The target is a CSD domain-containing protein, with this sequence: MPTGTVKWFNTTKGYGFIAPEGGGSDVFVHISAVERSGLTGLADDQKVSFELAEGRDGRQMASDLKLL

The starting binder is a nanobody, numbered sequentially along its chain: QVQLVESGGGLVQTGGSLRLSCAASGRSIRDYIMGWFRQAPGKEREFVSSILVAYDLTFYANSVKGRFTISRDNAKNTVYLQMNSLKAEDTAVYYCAAFSMRTRDPENVKNAAYWGQGTQVTVSS

Structure prediction before any mutation:
């Protein structure tokens, strides 16, 4: 189960990035996935678990977020 | 490393339409936040619209919402700005810009990595 730390989340624009634990490329997260996870936003440096989903352009994005 | 070339500007009457193009070379627009900015004489350059190309996520300044549409064609490595219902206050030089996708504040002119040379749009009555 992937985990990581929120680098930043821009609530006004509705997106941000998660730094995955263990390294690798930052993972995009959209506010729709945050809201579907029962959350209203993400704080900088918040530890989370998430699932990876593949976006339309083949880029990874986070889904099924939980605060840790 | 990235060159941006705008085209499609011109003279148009109030209520008219124009489509601007921004052709990028050097790197794929999929790796950037692509944006349109404009600068009227005597004013500061201001945000118009942007797109996170890889995620098809778009943003608009309040003054252009419902009238302007940003889009892209990844195969042509090109971003467009469709401008409808043009008003005199839309008269400006329009600039294409590219920002790193991880930029927290891509509406801030100082954070752009690359700029085009601009294309003039003039709206007359």
């Amino acid at each position: 189960m992937p985990t990581g730390t929120v680098k930043w989340f821009n609530t006004t624009k509705g997106y941000g990035f998660i730094a995955p634990e263990g390294g690798g490329s930052d993972v995009f997260v959209h506010i729709s996935a945050v809201e579907r996870s029962g959350l209203t936003g993400l704080a900088d440096d918040q530890k989370v678990s998430f699932e990876l989903a593949e976006g339309r352009d083949g880029r990874q994005m986070a889904s099924d977020l939980k605060l840790l | 490393q990235v060159q941006l070339v705008e085209s499609g500007g011109g003279l148009v009457q109030t209520g008219g339409s124009l489509r601007l193009s921004c052709a990028a070379s050097g790197r794929s627009i999929r790796d950037y936040i692509m944006g349109w900015f404009r600068q009227a004489p005597g004013k500061e350059r201001e945000f118009v619209s942007s797109i996170l190309v890889a995620y098809d996520l778009t943003f608009y300044a309040n003054s252009v919402k419902g009238r302007f549409t940003i889009s892209r064609d990844n195969a042509k490595n090109t971003v467009y700005l469709q401008m409808n219902s043009l008003k005199a206050e839309d008269t400006a030089v329009y600039y294409c810009a590219a920002f790193s996708m991880r930029t927290r504040d891509p509406e801030n002119v100082k954070n752009a990595a690359y700029w085009g040379q601009g294309t003039q749009v003039t709206v007359s009555s």

Every structure and outcome here comes from computation, and no affinity has been measured.

We begin with F59Y/R102K in the nanobody, which is predicted to be tolerated. The tyrosine keeps the phenylalanine's contacts with target K13 and Y15 and adds a hydrogen bond to the K13 backbone. The lysine preserves the salt bridge to target D26, trading contact with F17 for a backbone hydrogen bond to W8. Gains and losses may cancel, and the starting design remains our template, the design each variant is built on and compared with.

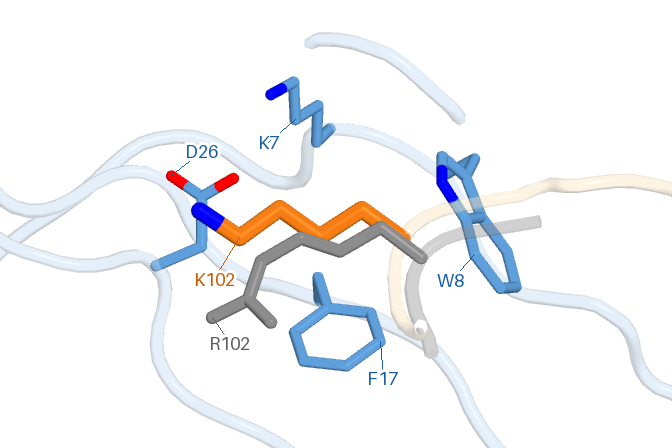
R102K is shown near target K7, W8, F17 and D26, with the old side chain gray, the new one orange and the target's residues blue. Dashes in these pictures mark polar contacts in a single prediction; the text goes by what most predictions agree on, which may be fewer bonds.

R30K/Y55H/F59N is a poorer predicted binder. In CDR1, the lysine loses the arginine's salt bridge to target D57. In CDR2, the histidine still meets target F28 but no longer R59 or M61, and the asparagine only grazes K13. All three positions give something up, so we cannot single one out.

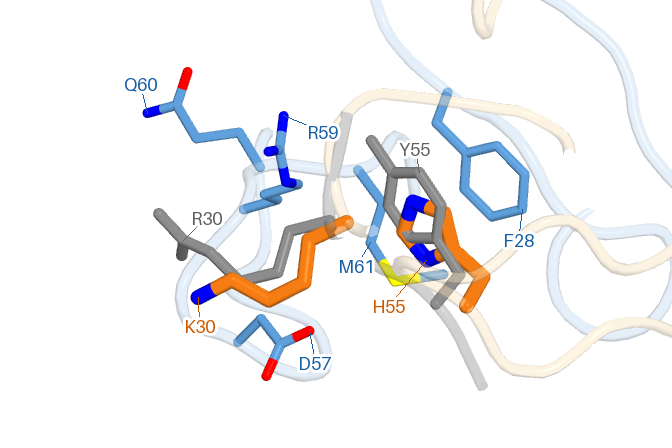
Y55H and R30K are shown with target F28, D57, R59, Q60 and M61.

Next, R104L/E107D in CDR3 comes out behind in the prediction. Leucine rests against target W8 as arginine did, but has no charge to pair with D44. The shorter acid at 107 keeps its salt bridge to target K13, though with less packing.

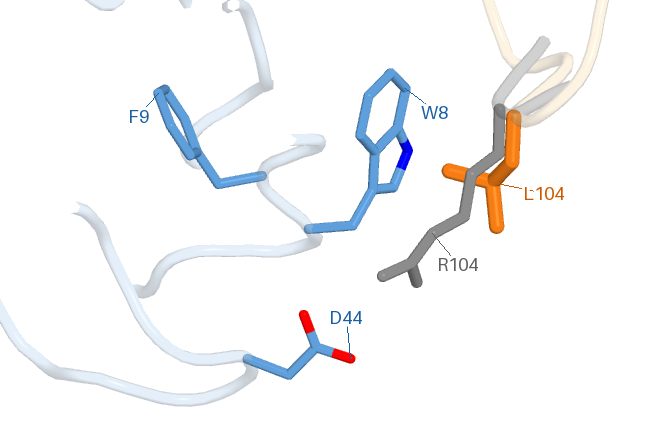
R104L is shown beside target W8, F9 and D44.

D31E/Y55T is predicted to be severely damaging. The model cannot place this variant reliably, so we have no new contacts to read. In the template, D31 pairs with target R59 while Y55 lies against that arginine, F28 and M61, a span that threonine is probably too small to cover.

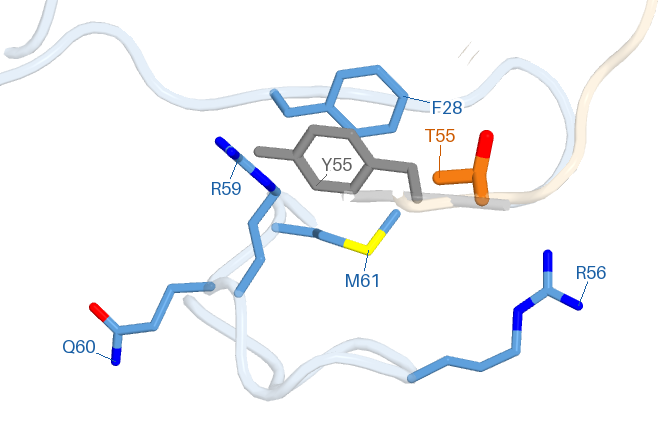
Y55T is shown with target F28, R56, R59, Q60 and M61.

A54L/L57Y, which enlarges two CDR2 side chains, is computed to be unfavorable. Leucine at 54 makes less contact with target R59 than alanine did. Tyrosine at 57 gains a hydrogen bond to target H30 but leaves Y15, and the nanobody's P106 loses touch with K13. The extra bulk may disturb the fit.

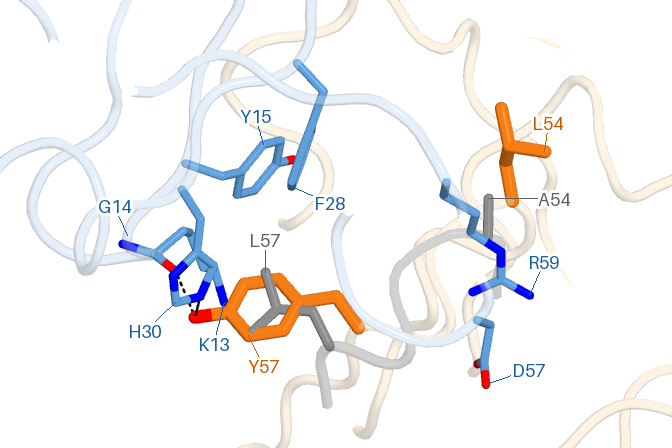
L57Y and A54L appear with target K13, Y15, F28, H30, D57 and R59.

R102D/P106I is predicted to improve binding. Reversing the charge at 102 switches the salt bridge from target D26 to K7, and the backbone now hydrogen-bonds to W8, although D26 remains close enough to repel. The nanobody's M101 takes over the contact with target F17. Isoleucine at 106 only brushes K13 and Y15, so the new pairing with K7 is a plausible but untested explanation. This becomes the template.

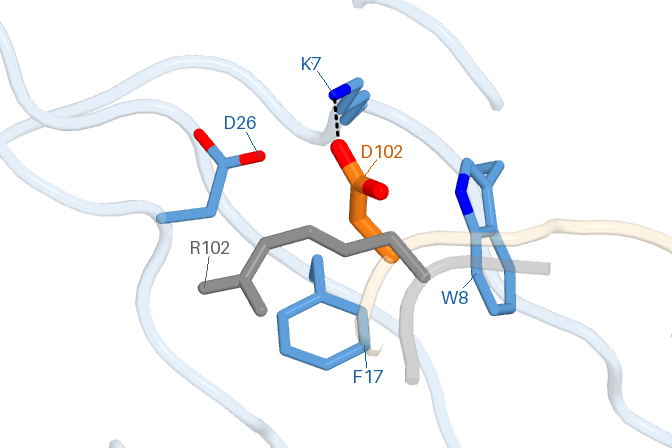
R102D is shown among target K7, W8, F17 and D26.

I33V/E107D comes out ahead in the prediction. Residue 33 goes from grazing target Y15 to having no steady contact, and the aspartate keeps the salt bridge to K13. The gains appear elsewhere: the nanobody's Y55 hydrogen-bonds to the backbone of target Q60, and its D102 settles against F17. Perhaps the loops adjust a little. We carry both mutations forward.

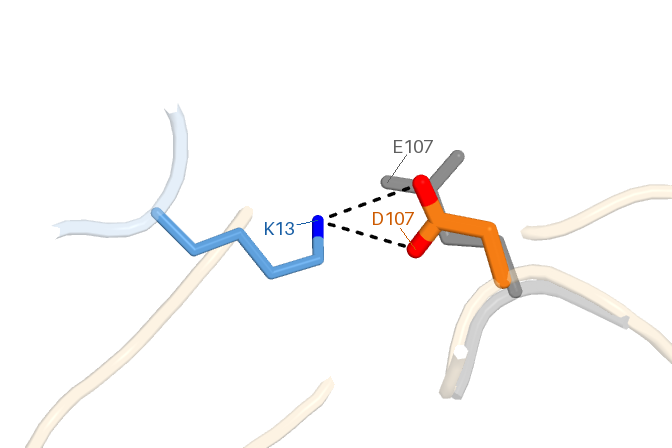
E107D is shown next to target K13.

M101E/I106Y/D107E is a much poorer predicted binder. Residue 101 exchanges contact with target F17 for a salt bridge to R59, the tyrosine reaches Y15 as well as K13, and residue 107 stays paired with K13. The nanobody's Y55 loses its hydrogen bond to target Q60, but the contacts hardly explain so large a drop.

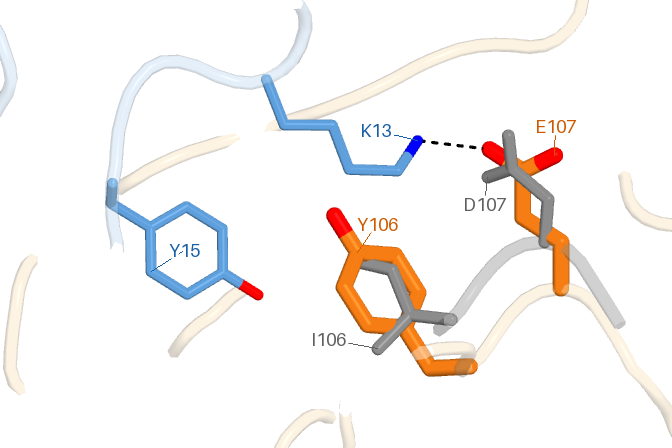
I106Y and D107E are shown with target K13 and Y15.

With F59Q/R104W, binding is predicted to be strongly impaired. Glutamine keeps target K13 but loses the ring of Y15. Tryptophan lies against target W8 and gains a hydrogen bond involving the backbone at K13, yet cannot replace the salt bridge to D44. The nanobody's I106 and D107 also let go of K13, suggesting a wider disturbance of CDR3.

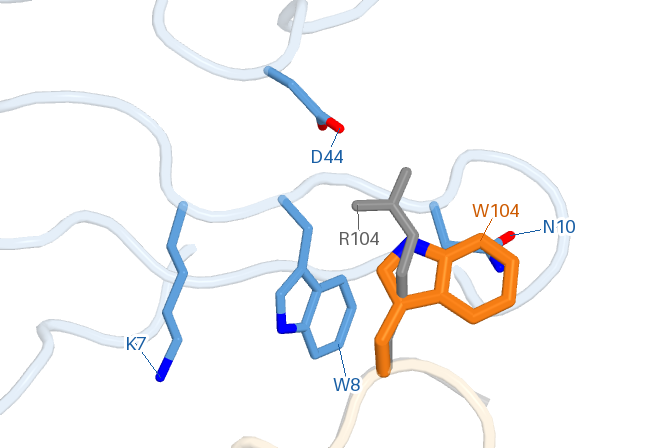
R104W is shown with target K7, W8, N10 and D44.

F59L/R104S/I106T falls far behind in the prediction, with no trustworthy model of the complex. In the template, F59 and I106 both lie against target K13, and R104 engages W8 and D44. Shrinking all three probably removes too much contact surface, along with a useful charge.

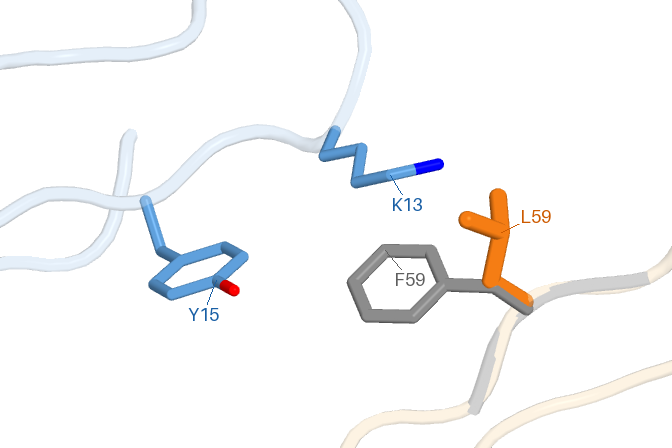
F59L is shown near target K13 and Y15, with the variant laid onto the earlier design's pose.

D31W/Y55N is computed to be highly unfavorable. Tryptophan gives up the salt bridge to target R59 and finds no lasting partner. Asparagine retains only target F28, losing R59, M61 and the hydrogen bond to Q60. Both mutations thus loosen the modelled hold on the same arginine.

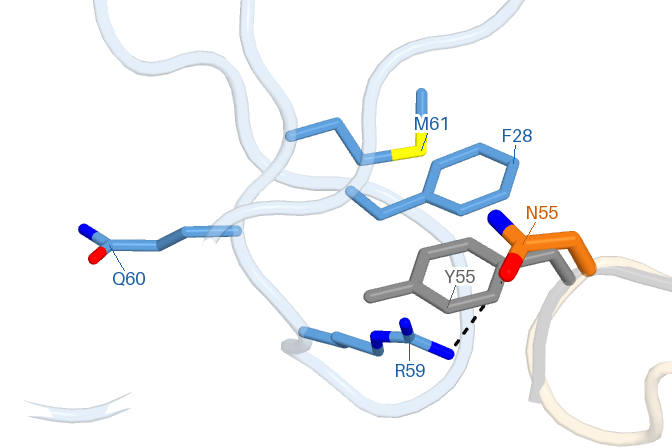
Y55N is shown with target F28, R59, Q60 and M61.

For D31S/L52D/D102E, the predicted damage is large, and the binding arrangement is too uncertain to interpret. Serine removes the charge that paired with target R59, and aspartate puts a charge where leucine met the rings of Y15 and F28, which is likely costly. Glutamate lengthens the acid that sat between target K7 and D26.

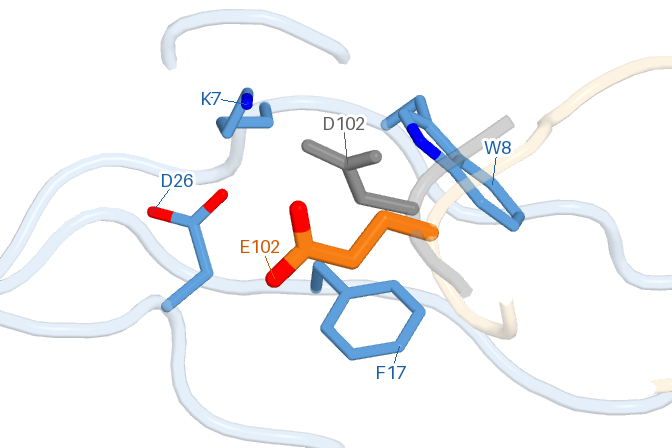
D102E is shown among target K7, W8, F17 and D26.

Y55I/F59S/R104M is also a far poorer predicted binder, again without a dependable structure. It removes the rings that met target F28 and Y15, together with the charge that paired with D44. Isoleucine and methionine are hydrophobic, but cannot supply the side-chain hydrogen bonds of tyrosine and arginine.

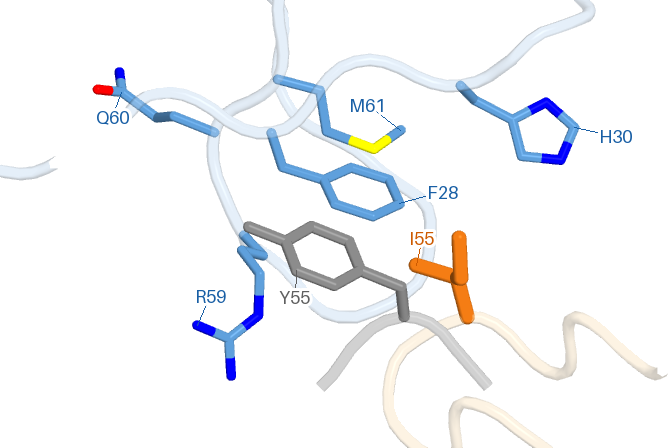
Y55I is shown with target F28, H30, R59, Q60 and M61.

D31G/L52F/Y55R is predicted to impair binding. Glycine abandons the salt bridge to target R59. Phenylalanine adds target F17 to the leucine's partners, Y15 and F28, while the nanobody's M101 loses F17. Arginine preserves much of the tyrosine's role, including the hydrogen bond to target Q60, but misses M61. The added aromatic contact apparently fails to offset the losses.

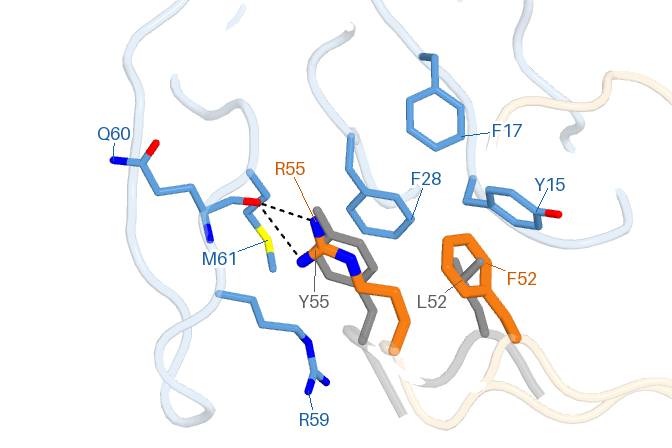
Y55R and L52F appear with target Y15, F17, F28, R59, Q60 and M61.

Y55V/F59Y comes out far behind in the prediction. Valine touches target F28 and makes a backbone hydrogen bond to R56, but loses R59, Q60 and M61. Tyrosine at 59 shifts from target Y15 toward T12, and the nanobody's L57 leaves H30. Since F59Y was part of a tolerated variant earlier, suspicion falls mainly on Y55V.

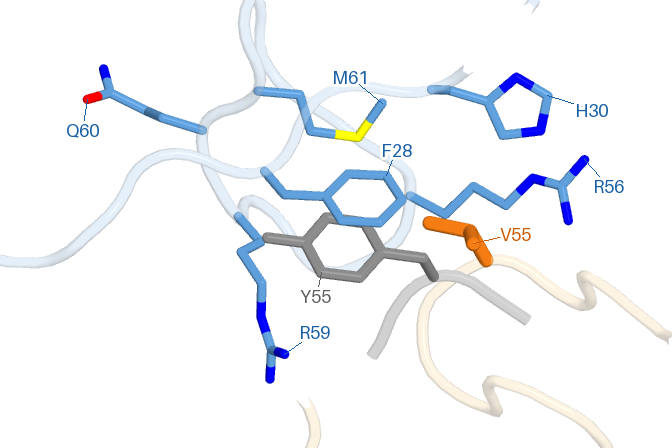
Y55V is shown with target F28, H30, R56, R59, Q60 and M61.

A54K/M101Y is computed to be unfavorable. Lysine still contacts target R59, but now brings a positive charge next to it, a likely source of repulsion. Tyrosine simply inherits the methionine's contact with target F17, and the nanobody's Y55 loses its hydrogen bond to Q60.

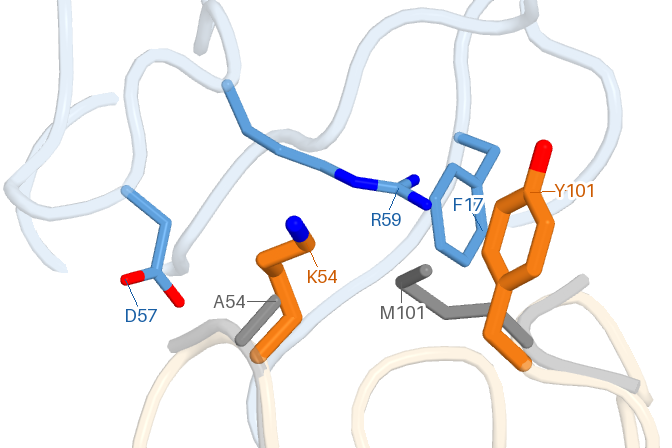
A54K and M101Y are shown with target F17, D57 and R59.

M101V/D102S is predicted to be tolerated, with no clear gain, so the template stays. Valine maintains the contact with target F17. Serine gives up the salt bridge to target K7 but hydrogen-bonds to both K7 and D26, and keeps the backbone bond to W8. A small hydroxyl group may suit this spot between opposite charges about as well as an acid does.

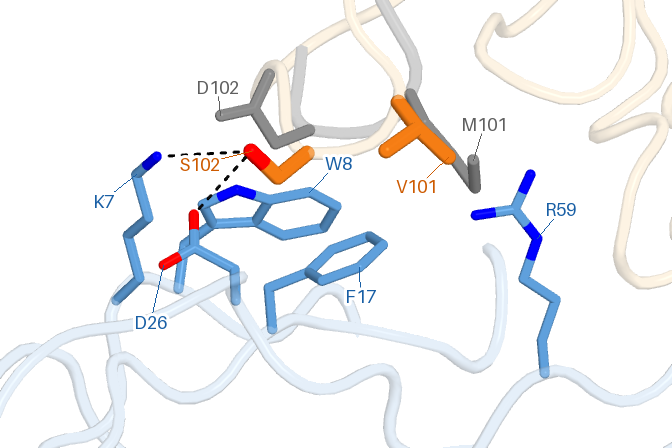
D102S and M101V appear with target K7, W8, F17, D26 and R59.

D102L/T103F is predicted to be very damaging. Leucine keeps the backbone bond to target W8 and touches F17 and D26, but offers no polar partner to K7 or D26, which may be the cost. Phenylalanine, like the threonine before it, only skims target W8 and Y15. The nanobody's Y55 also loses its bond to Q60, and I106 its contact with K13.

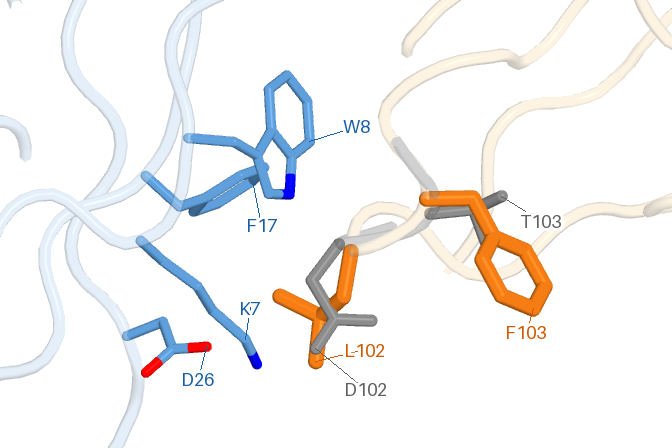
D102L and T103F are shown with target K7, W8, F17 and D26.

M101E/D107E/A113L is a better predicted binder and becomes the template. Glutamate at 101 leaves target F17 to form a salt bridge with R59, and glutamate at 107 both pairs with K13 and lies along it. Residue 113 has no steady target contact before or after. The nanobody's L57 gains target F28, while Y55 loses its bond to Q60. Both glutamates appeared earlier in a much poorer variant with I106Y, which suggests that tyrosine was the problem, although A113L could also contribute to the difference.

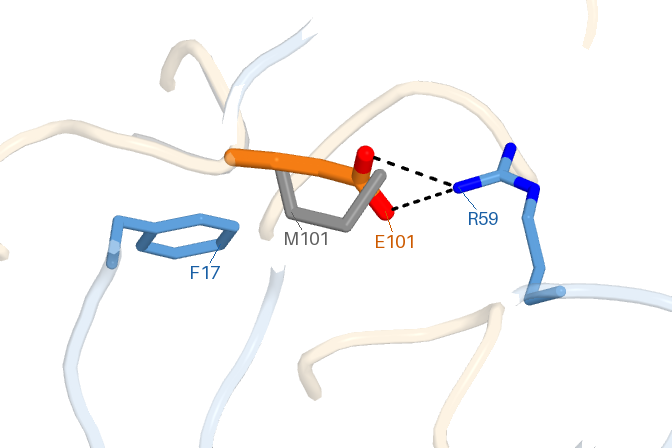
M101E is shown with target F17 and R59.

This is the best design overall, far ahead of the start in the prediction and with a confidently modelled interface. It carries I33V/M101E/R102D/P106I/A113L, with residue 107 back at its original glutamate: QVQLVESGGGLVQTGGSLRLSCAASGRSIRDYVMGWFRQAPGKEREFVSSILVAYDLTFYANSVKGRFTISRDNAKNTVYLQMNSLKAEDTAVYYCAAFSEDTRDIENVKNALYWGQGTQVTVSS

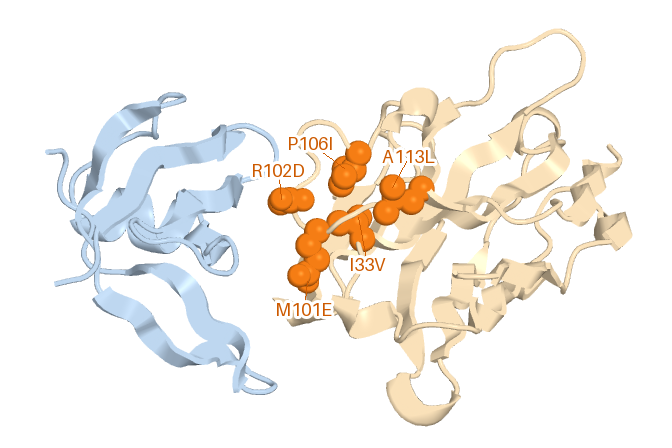
The whole final complex is shown with the target pale blue, the binder pale orange and the side chains that differ from the start as orange spheres.

So what does this target want? Every variant combines mutations, so preferences at single positions are inferences. The predictions favor hydrophobic and aromatic CDR2 residues against the target's exposed rings: leucines at 52 and 57 over Y15 and F28, an aromatic ring at 59 against K13 and Y15, and above all tyrosine at 55, spanning F28, R59 and M61. Every variant replacing that tyrosine falls behind, as does every one replacing R104, which combines contact with target W8 and a salt bridge to D44.

Around this core, the predictions favor acids facing the target's basic residues: D31 and E101 for R59, D102 for K7, and either acid at 107 for K13. Serine appears acceptable at 102, and isoleucine serves at 106. They argue against enlarging A54 or making it positive, putting a charge at 52, placing leucine at 102 or tyrosine at 106, and giving up the aspartate at 31 or the ring at 59.